The target is a PIN domain-containing protein from Candidatus Lokiarchaeota, and the binder is a 63-residue minibinder.

Target sequence: MIHLVIDTNIIYSAIYNKNGIERQLLNCIIDNDEIQLFAPVIFWDEILRNLSKKLNFQEETVNSILSQFDIIEISPKQYETKIVEARSLIFHENDIPFVACALFLNAPIWSGNETHFKALDKSKKVIWFNSKRLNDFLKKATSIN

Starting binder sequence: MTAVQRAVLLAIAREFRTRRPTDPVLRLYKRERKELRREGFFVVYRDGRIRVYGPDGELFEEV

A model of the two together, with the target as the first chain:
Amino acid sequence: MIHLVIDTNIIYSAIYNKNGIERQLLNCIIDNDEIQLFAPVIFWDEILRNLSKKLNFQEETVNSILSQFDIIEISPKQYETKIVEARSLIFHENDIPFVACALFLNAPIWSGNETHFKALDKSKKVIWFNSKRLNDFLKKATSIN
Amino acid sequence: MTAVQRAVLLAIAREFRTRRPTDPVLRLYKRERKELRREGFFVVYRDGRIRVYGPDGELFEEV
């Protein structure tokens, strides 16, 4: 099974661009029994705040949208042992829970924020996928004749 | 939702709260989630609990 940590900007891209690669990948992923999405608790807090502010969505609406994607929360107590290592791998404080979650799961991170996550390519301790890289990876991982 | 379905979800939620998710437990969760969705229920794991919502969006069960 492929474990995948998802960043908030993937959800924003999927909402704002109905024909975009993020929406297409999410639709494929939710139907695939061999792929599971994960996120730290801050993922939901950031999305609720952003969608409430920018689109005036109610909490119930945001929860309904997110429930469609089958994302499993990883608790702070589970990934906290990875925070020191995660802090050494990236520059931005808000990304540390996502990298710690990925270290805890031994899983790649899916994010469109190249500026924040490209640093992971240097250490290779956590694999970073943008949507193009993820699509190419999933084609190879699922193209067994 | 049956008493067996509730007991299975409780066991899954306990595993998710206490340890790294394993592939067998994740497959069981996906199967239970799909079965409940076919019955019109939504299954969400958050805040250390599995919540099941009915077709009208009302909270039906929490483990």

Every structure and every effect on binding described here is computed rather than measured, and any of them could be wrong.

The first design carries two substitutions, R17S in helix 1 and P21N in the loop that follows. It is predicted to impair binding relative to the baseline, which for now is the starting binder. There, binder Pro21 packs against target Phe38 and Ile74, while Arg17 only grazes target Gln78. Asn21 makes just light contact in the same area, Ser17 holds nothing lasting, and the backbone hydrogen bond from binder Phe16 to Gln78 is lost. A polar asparagine probably suits this greasy spot less well than proline. The baseline is unchanged.

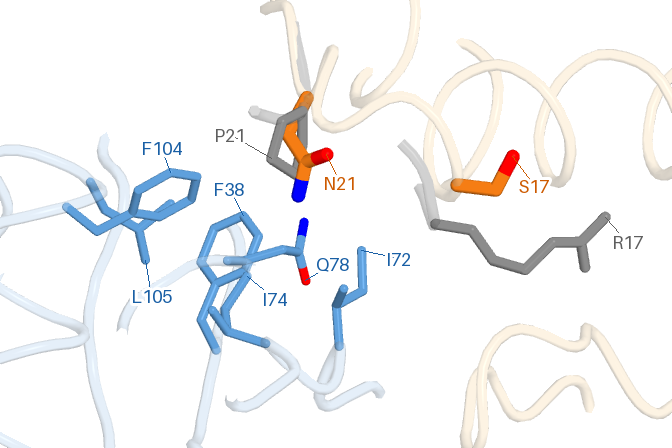
P21N and R17S near target Phe38, Ile74 and Gln78, with the old side chains in gray, the new ones in orange and the target's residues in blue. Throughout, dashed lines are the polar contacts of just the one model drawn; the description keeps to bonds found in a majority of the models.

The next design combines K30R and R33K in helix 2 with R46K in strand 1, and its predicted affinity falls sharply. In the baseline, Lys30 and Arg33 both form salt bridges with target Asp70, and Lys30 also hydrogen-bonds to Gln36 and to the backbone of Ile35. Arg46 packs on Trp44 and pairs with Asp45 and Glu73. The model cannot place the altered binder reliably, so its new contacts can't be read. All three swaps keep the positive charge, which suggests that side-chain size and shape matter here too. The baseline stays.

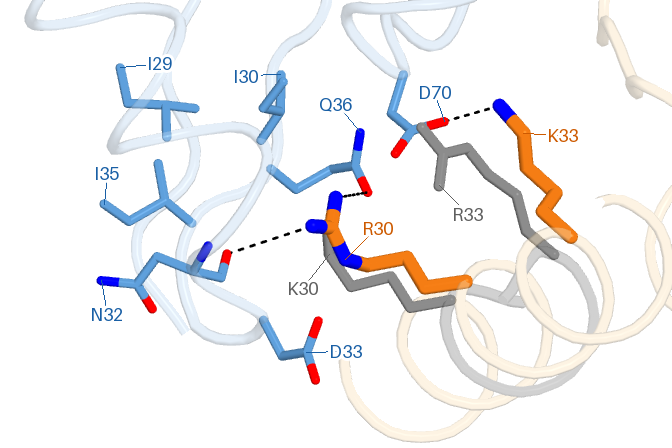
K30R and R33K beside target Asp33, Ile35, Gln36 and Asp70.

P21I and R46W come next, and this design falls far behind in the prediction. Pro21 is the loop residue resting on target Phe38 and Ile74; Arg46 is the strand residue bridging to target Asp45 and Glu73. Again no dependable placement emerges. Tryptophan has no charge to offer those two acids, a likely part of the problem, though the effect of P21I can't be separated from it. The baseline holds.

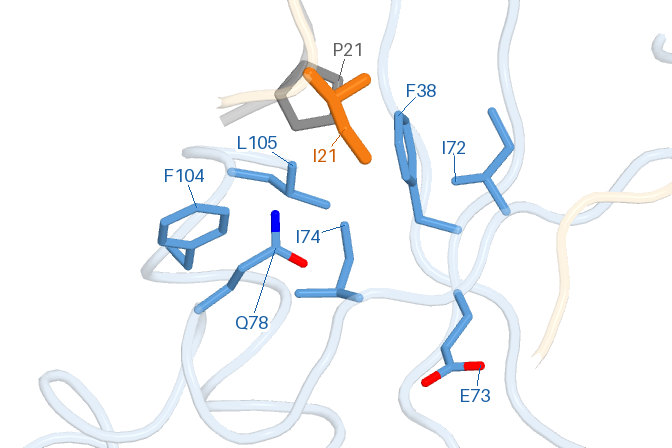
P21I near target Phe38, Ile72 and Ile74.

D23Y and L26F both alter helix 2, and the predicted effect is strongly negative. Asp23 hydrogen-bonds to target His3 and to the backbone of Met1, while Leu26 packs among Met1, His3 and Phe38. The altered binder has no trustworthy modelled position. Both newcomers are bulkier than what they replace, and may simply not fit, while tyrosine also gives up aspartate's charge. The baseline remains as it was.

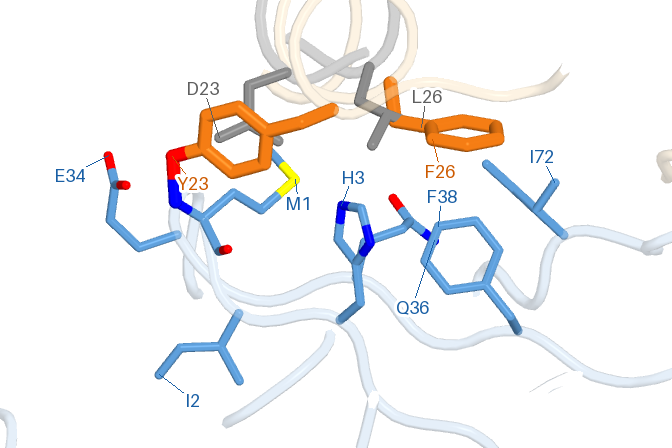
L26F and D23Y near target Met1, His3 and Phe38.

With Y29Q in helix 2 and D47E in the loop after strand 1, the design is expected to be a weaker binder. Tyr29 packs on target Ile72. Asp47 makes a backbone hydrogen bond to target Glu73, although its own negative charge sits close to that residue's. The new contacts are too uncertain to interpret, but glutamine lacks the aromatic ring that tyrosine lays against Ile72, which may count against it. Neither substitution is kept.

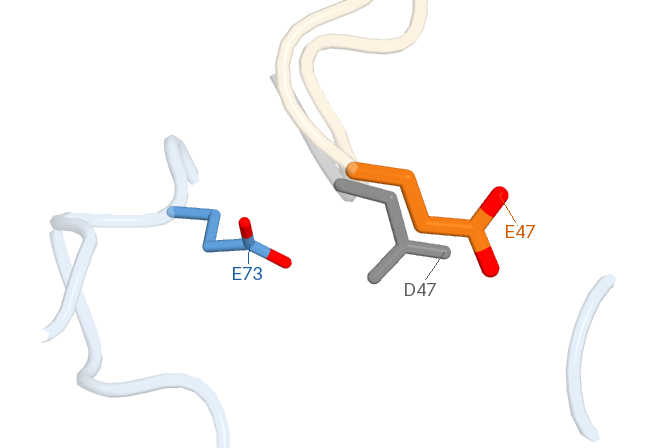
D47E beside target Glu73.

E39Q, at the end of helix 2, and P55K, in a loop, together come out ahead in the prediction. Neither position has a lasting contact with the target before or after, so the contacts don't explain the gain. One possibility is charge: the pair makes the binder more positive, and the target surface it faces is rich in acids. Both substitutions are carried into the new baseline.

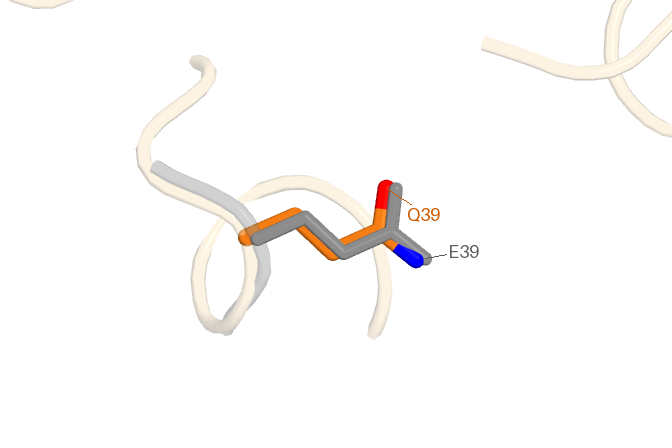
E39Q, with no target residue close enough to be drawn.

Three substitutions follow: Y45F in strand 1, D47E in the loop beside it, and D56S in a later loop. This design is predicted to improve binding. Phe45 still packs on target Ile72 and now shares a backbone-to-backbone hydrogen bond with Glu73. Glu47 keeps its backbone hydrogen bond to Glu73, without the close like charges seen with Asp47. Ser56 lightly touches target Glu60, where Asp56 made no lasting contact. Less repulsion between acids may help, but the three effects can't be separated. All three join the baseline.

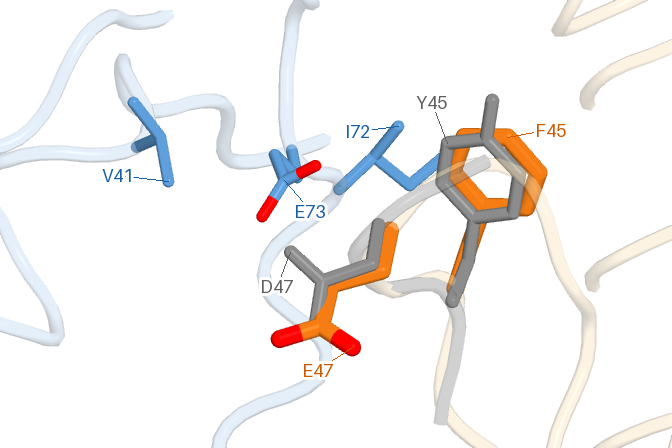
Y45F and D47E near target Val41, Ile72 and Glu73.

Y29F in helix 2 and G57S in a loop are then tried, and predicted affinity falls. Phe29 still packs on target Ile72, just as Tyr29 does, and Ser57 adds a faint touch on Ser64 to the one on Glu60. The visible loss is next door, where Lys30 no longer hydrogen-bonds to target Gln36. That may contribute, though the contacts give no full explanation. The baseline does not move.

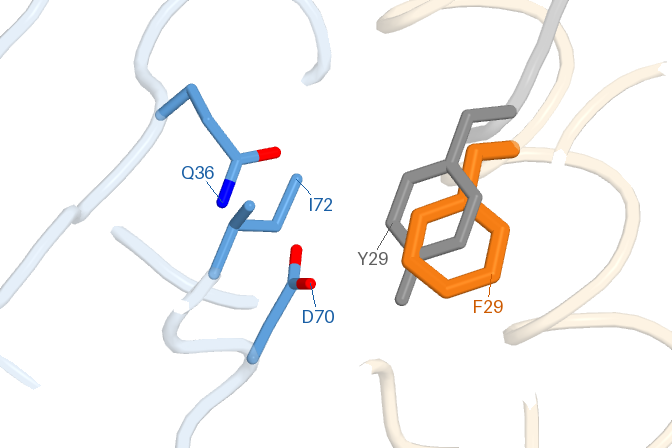
Y29F near target Ile72, Gln36 and Asp70.

D23V, K30N and R46N make up the next design, which is predicted to be a far weaker binder. In the baseline, Asp23 hydrogen-bonds to target His3 and Met1, Lys30 pairs with Asp70, and Arg46 pairs with Glu73 while packing on Trp44. The modelled position of the new version can't be relied on. All three replacements are uncharged, so losing opposite-charge pairing is a reasonable suspicion. The baseline is kept.

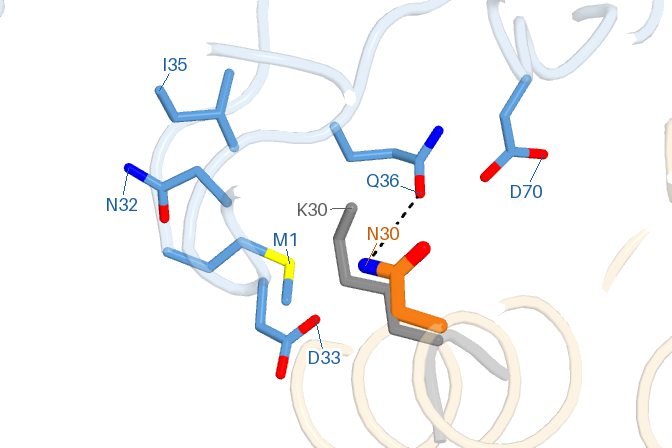
K30N near target Asp33, Ile35, Gln36 and Asp70.

V43Y in strand 1 and E47K in the adjoining loop give a strongly negative predicted effect. Yet little changes at the surface: residue 43 grazes target Ser67 either way, Lys47 keeps the backbone hydrogen bond to Glu73, and binder Tyr53 even starts to pack on Ser67. A lysine near Glu73 looks sensible on charge alone, so the contacts leave this result unexplained. The baseline stands.

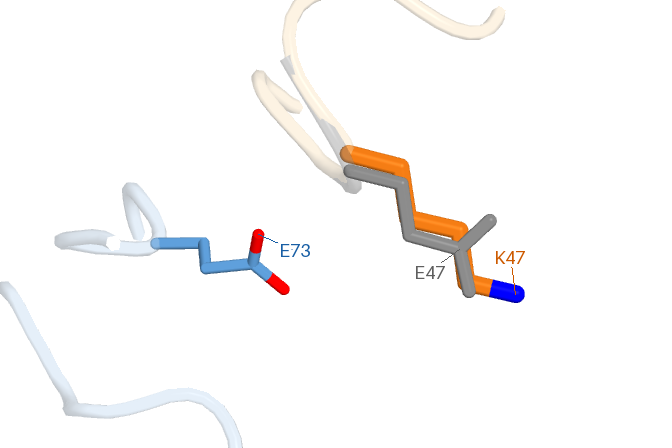
E47K beside target Glu73.

R19E, in the loop after helix 1, is joined by R27Q in helix 2 and E47D, and the design comes out behind in the prediction. Residue 19 keeps its backbone hydrogen bond to target Gln78. Gln27 still packs on Met1 and gains a hydrogen bond to the backbone of Asp33, but gives up Arg27's salt bridge with Glu34. Asp47 again brings like charge close to Glu73. Two arginines are lost opposite an acidic surface, a plausible cause. The baseline is retained.

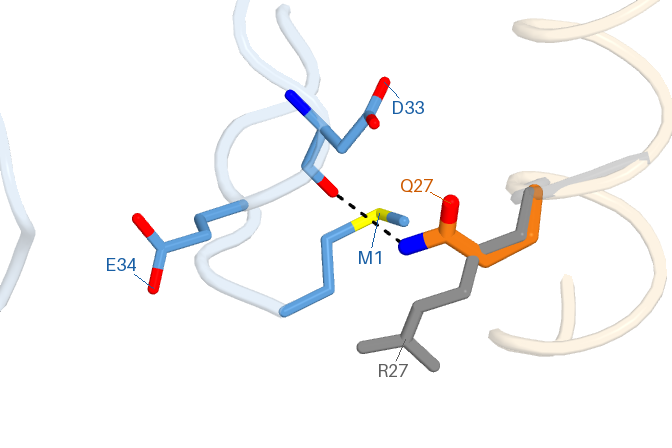
R27Q near target Met1, Asp33 and Glu34.

D23M, F45K and R46F are expected to make a much weaker binder. The baseline has Asp23 bonded to target Met1 and His3, Phe45 packed on Ile72, and Arg46 paired with Glu73. The model settles on no reliable arrangement for the replacements. Lysine swaps a nonpolar ring for a charge against Ile72, while phenylalanine removes the charge facing Glu73, so both probably sit poorly. None of the three is adopted.

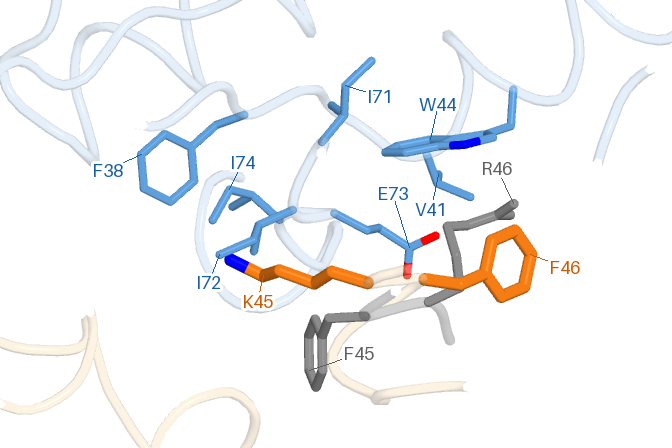
F45K and R46F, laid onto the earlier design's position, near target Trp44, Ile72 and Glu73.

F16Y in helix 1, with L26E and K34Y in helix 2, sends predicted affinity down steeply. The whole binder shifts on the target. Tyr16 loses both the packing on target Ile72 and the backbone hydrogen bond to Gln78, Glu26 only brushes the surface Leu26 packed against, and Tyr34 packs on Asp31 in place of Lys34's salt bridge with Asp33. A charged glutamate is a poor match for Met1 and Phe38, which may be part of the trouble. The baseline persists.

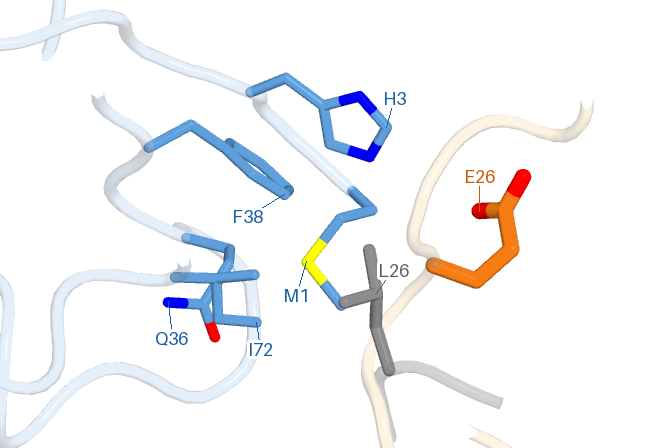
L26E near target Met1, His3, Gln36 and Phe38.

L10A in helix 1 and V43A in strand 1 both shorten nonpolar side chains, and the predicted effect is positive. Residue 10 has no lasting contact with the target, and residue 43 just grazes Ser67 in both versions. The differences appear elsewhere: binder Leu26 now also packs on target Gln36, and Tyr53 on Asn63. Those additions may account for some of the gain, but the cause remains unclear. Both alanines enter the baseline.

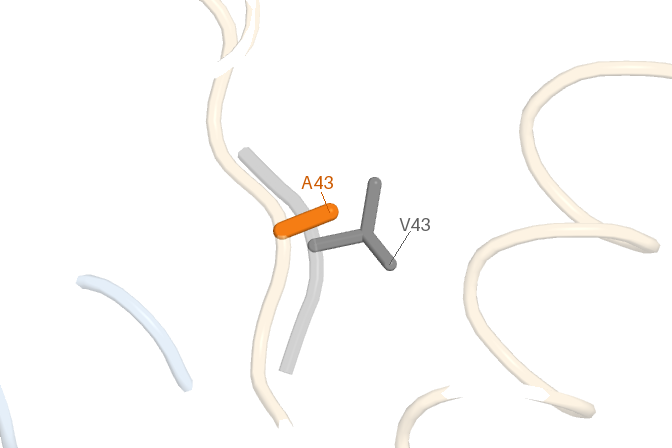
V43A, with no target residue close enough to be drawn.

R33N in helix 2 and F45H in strand 1 are predicted to impair binding severely. Arg33 forms a salt bridge with target Asp70 and hydrogen-bonds to the backbone of Ser67; Asn33 keeps only a hydrogen bond to Asp70. His45 still packs on Ile72 but loses its packing and backbone bond at Glu73. Losing the charge opposite Asp70 likely hurts, though F45H may share the blame. The baseline is untouched.

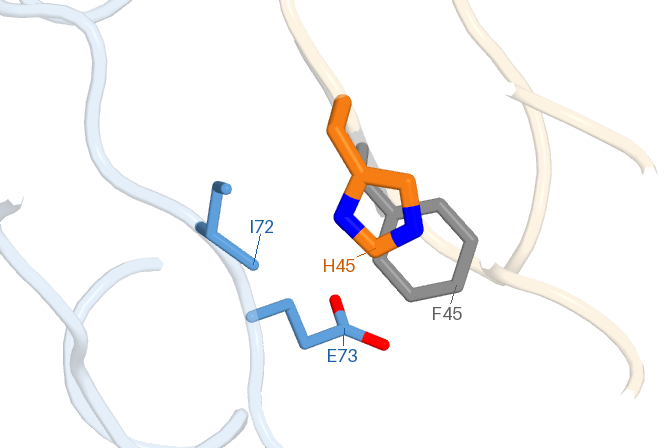
F45H near target Ile72 and Glu73.

L26A, E47T and Y53F form another design, and it lands far behind in the prediction. Leu26 packs on target Met1, His3, Gln36 and Phe38, Glu47 makes its backbone hydrogen bond to Glu73, and Tyr53 packs on Asn63. No firm placement is found for the altered binder. Alanine is too small to fill leucine's space, a probable weakness. The baseline is not replaced.

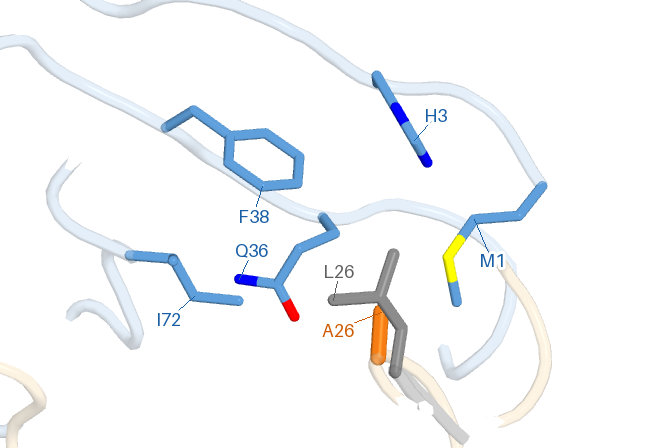
L26A near target Met1, His3, Gln36 and Phe38.

The overall best is therefore the baseline with L10A, E39Q, V43A, Y45F, D47E, P55K and D56S, predicted to bind far more strongly than the starting binder.

Final binder sequence: MTAVQRAVLAAIAREFRTRRPTDPVLRLYKRERKELRRQGFFAVFREGRIRVYGKSGELFEEV

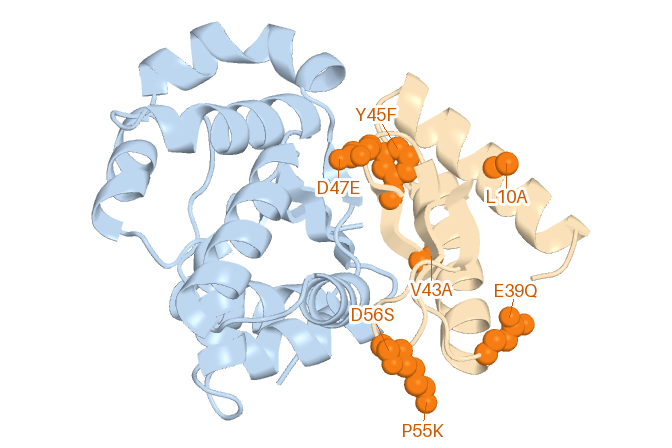
The whole final complex, with the target in pale blue, the binder in pale orange and the side chains that differ from the start as orange spheres.

Since every design combined substitutions, these lessons describe what the predictions favor, not proven single effects. They favor a nonpolar patch on the binder: Phe16 and Tyr29 against target Ile72, Pro21 against Phe38 and Ile74, and Leu26 among Met1, His3, Gln36 and Phe38. At 26, larger, smaller and charged replacements all appear in designs that fall far behind. Position 45 seems to want an aromatic, nonpolar side chain, with phenylalanine preferred over lysine or histidine.

Around this patch, they favor positive charge facing the target's acids: Arg27 toward Glu34, Lys30 and Arg33 toward Asp70, and Arg46 toward Glu73. Charge alone may not suffice, since the design that exchanged lysine and arginine at 30, 33 and 46 also fared badly. Asp23 is best left to bond with His3 and Met1. At 47, glutamate is the current choice, but the evidence is mixed. Small residues look safer than tyrosine at 43, and positions 39 and 55 show that changes away from direct contact can also matter. What to avoid, with due doubt, is polar or charged side chains in the nonpolar patch, and loss of positive charge opposite the acids.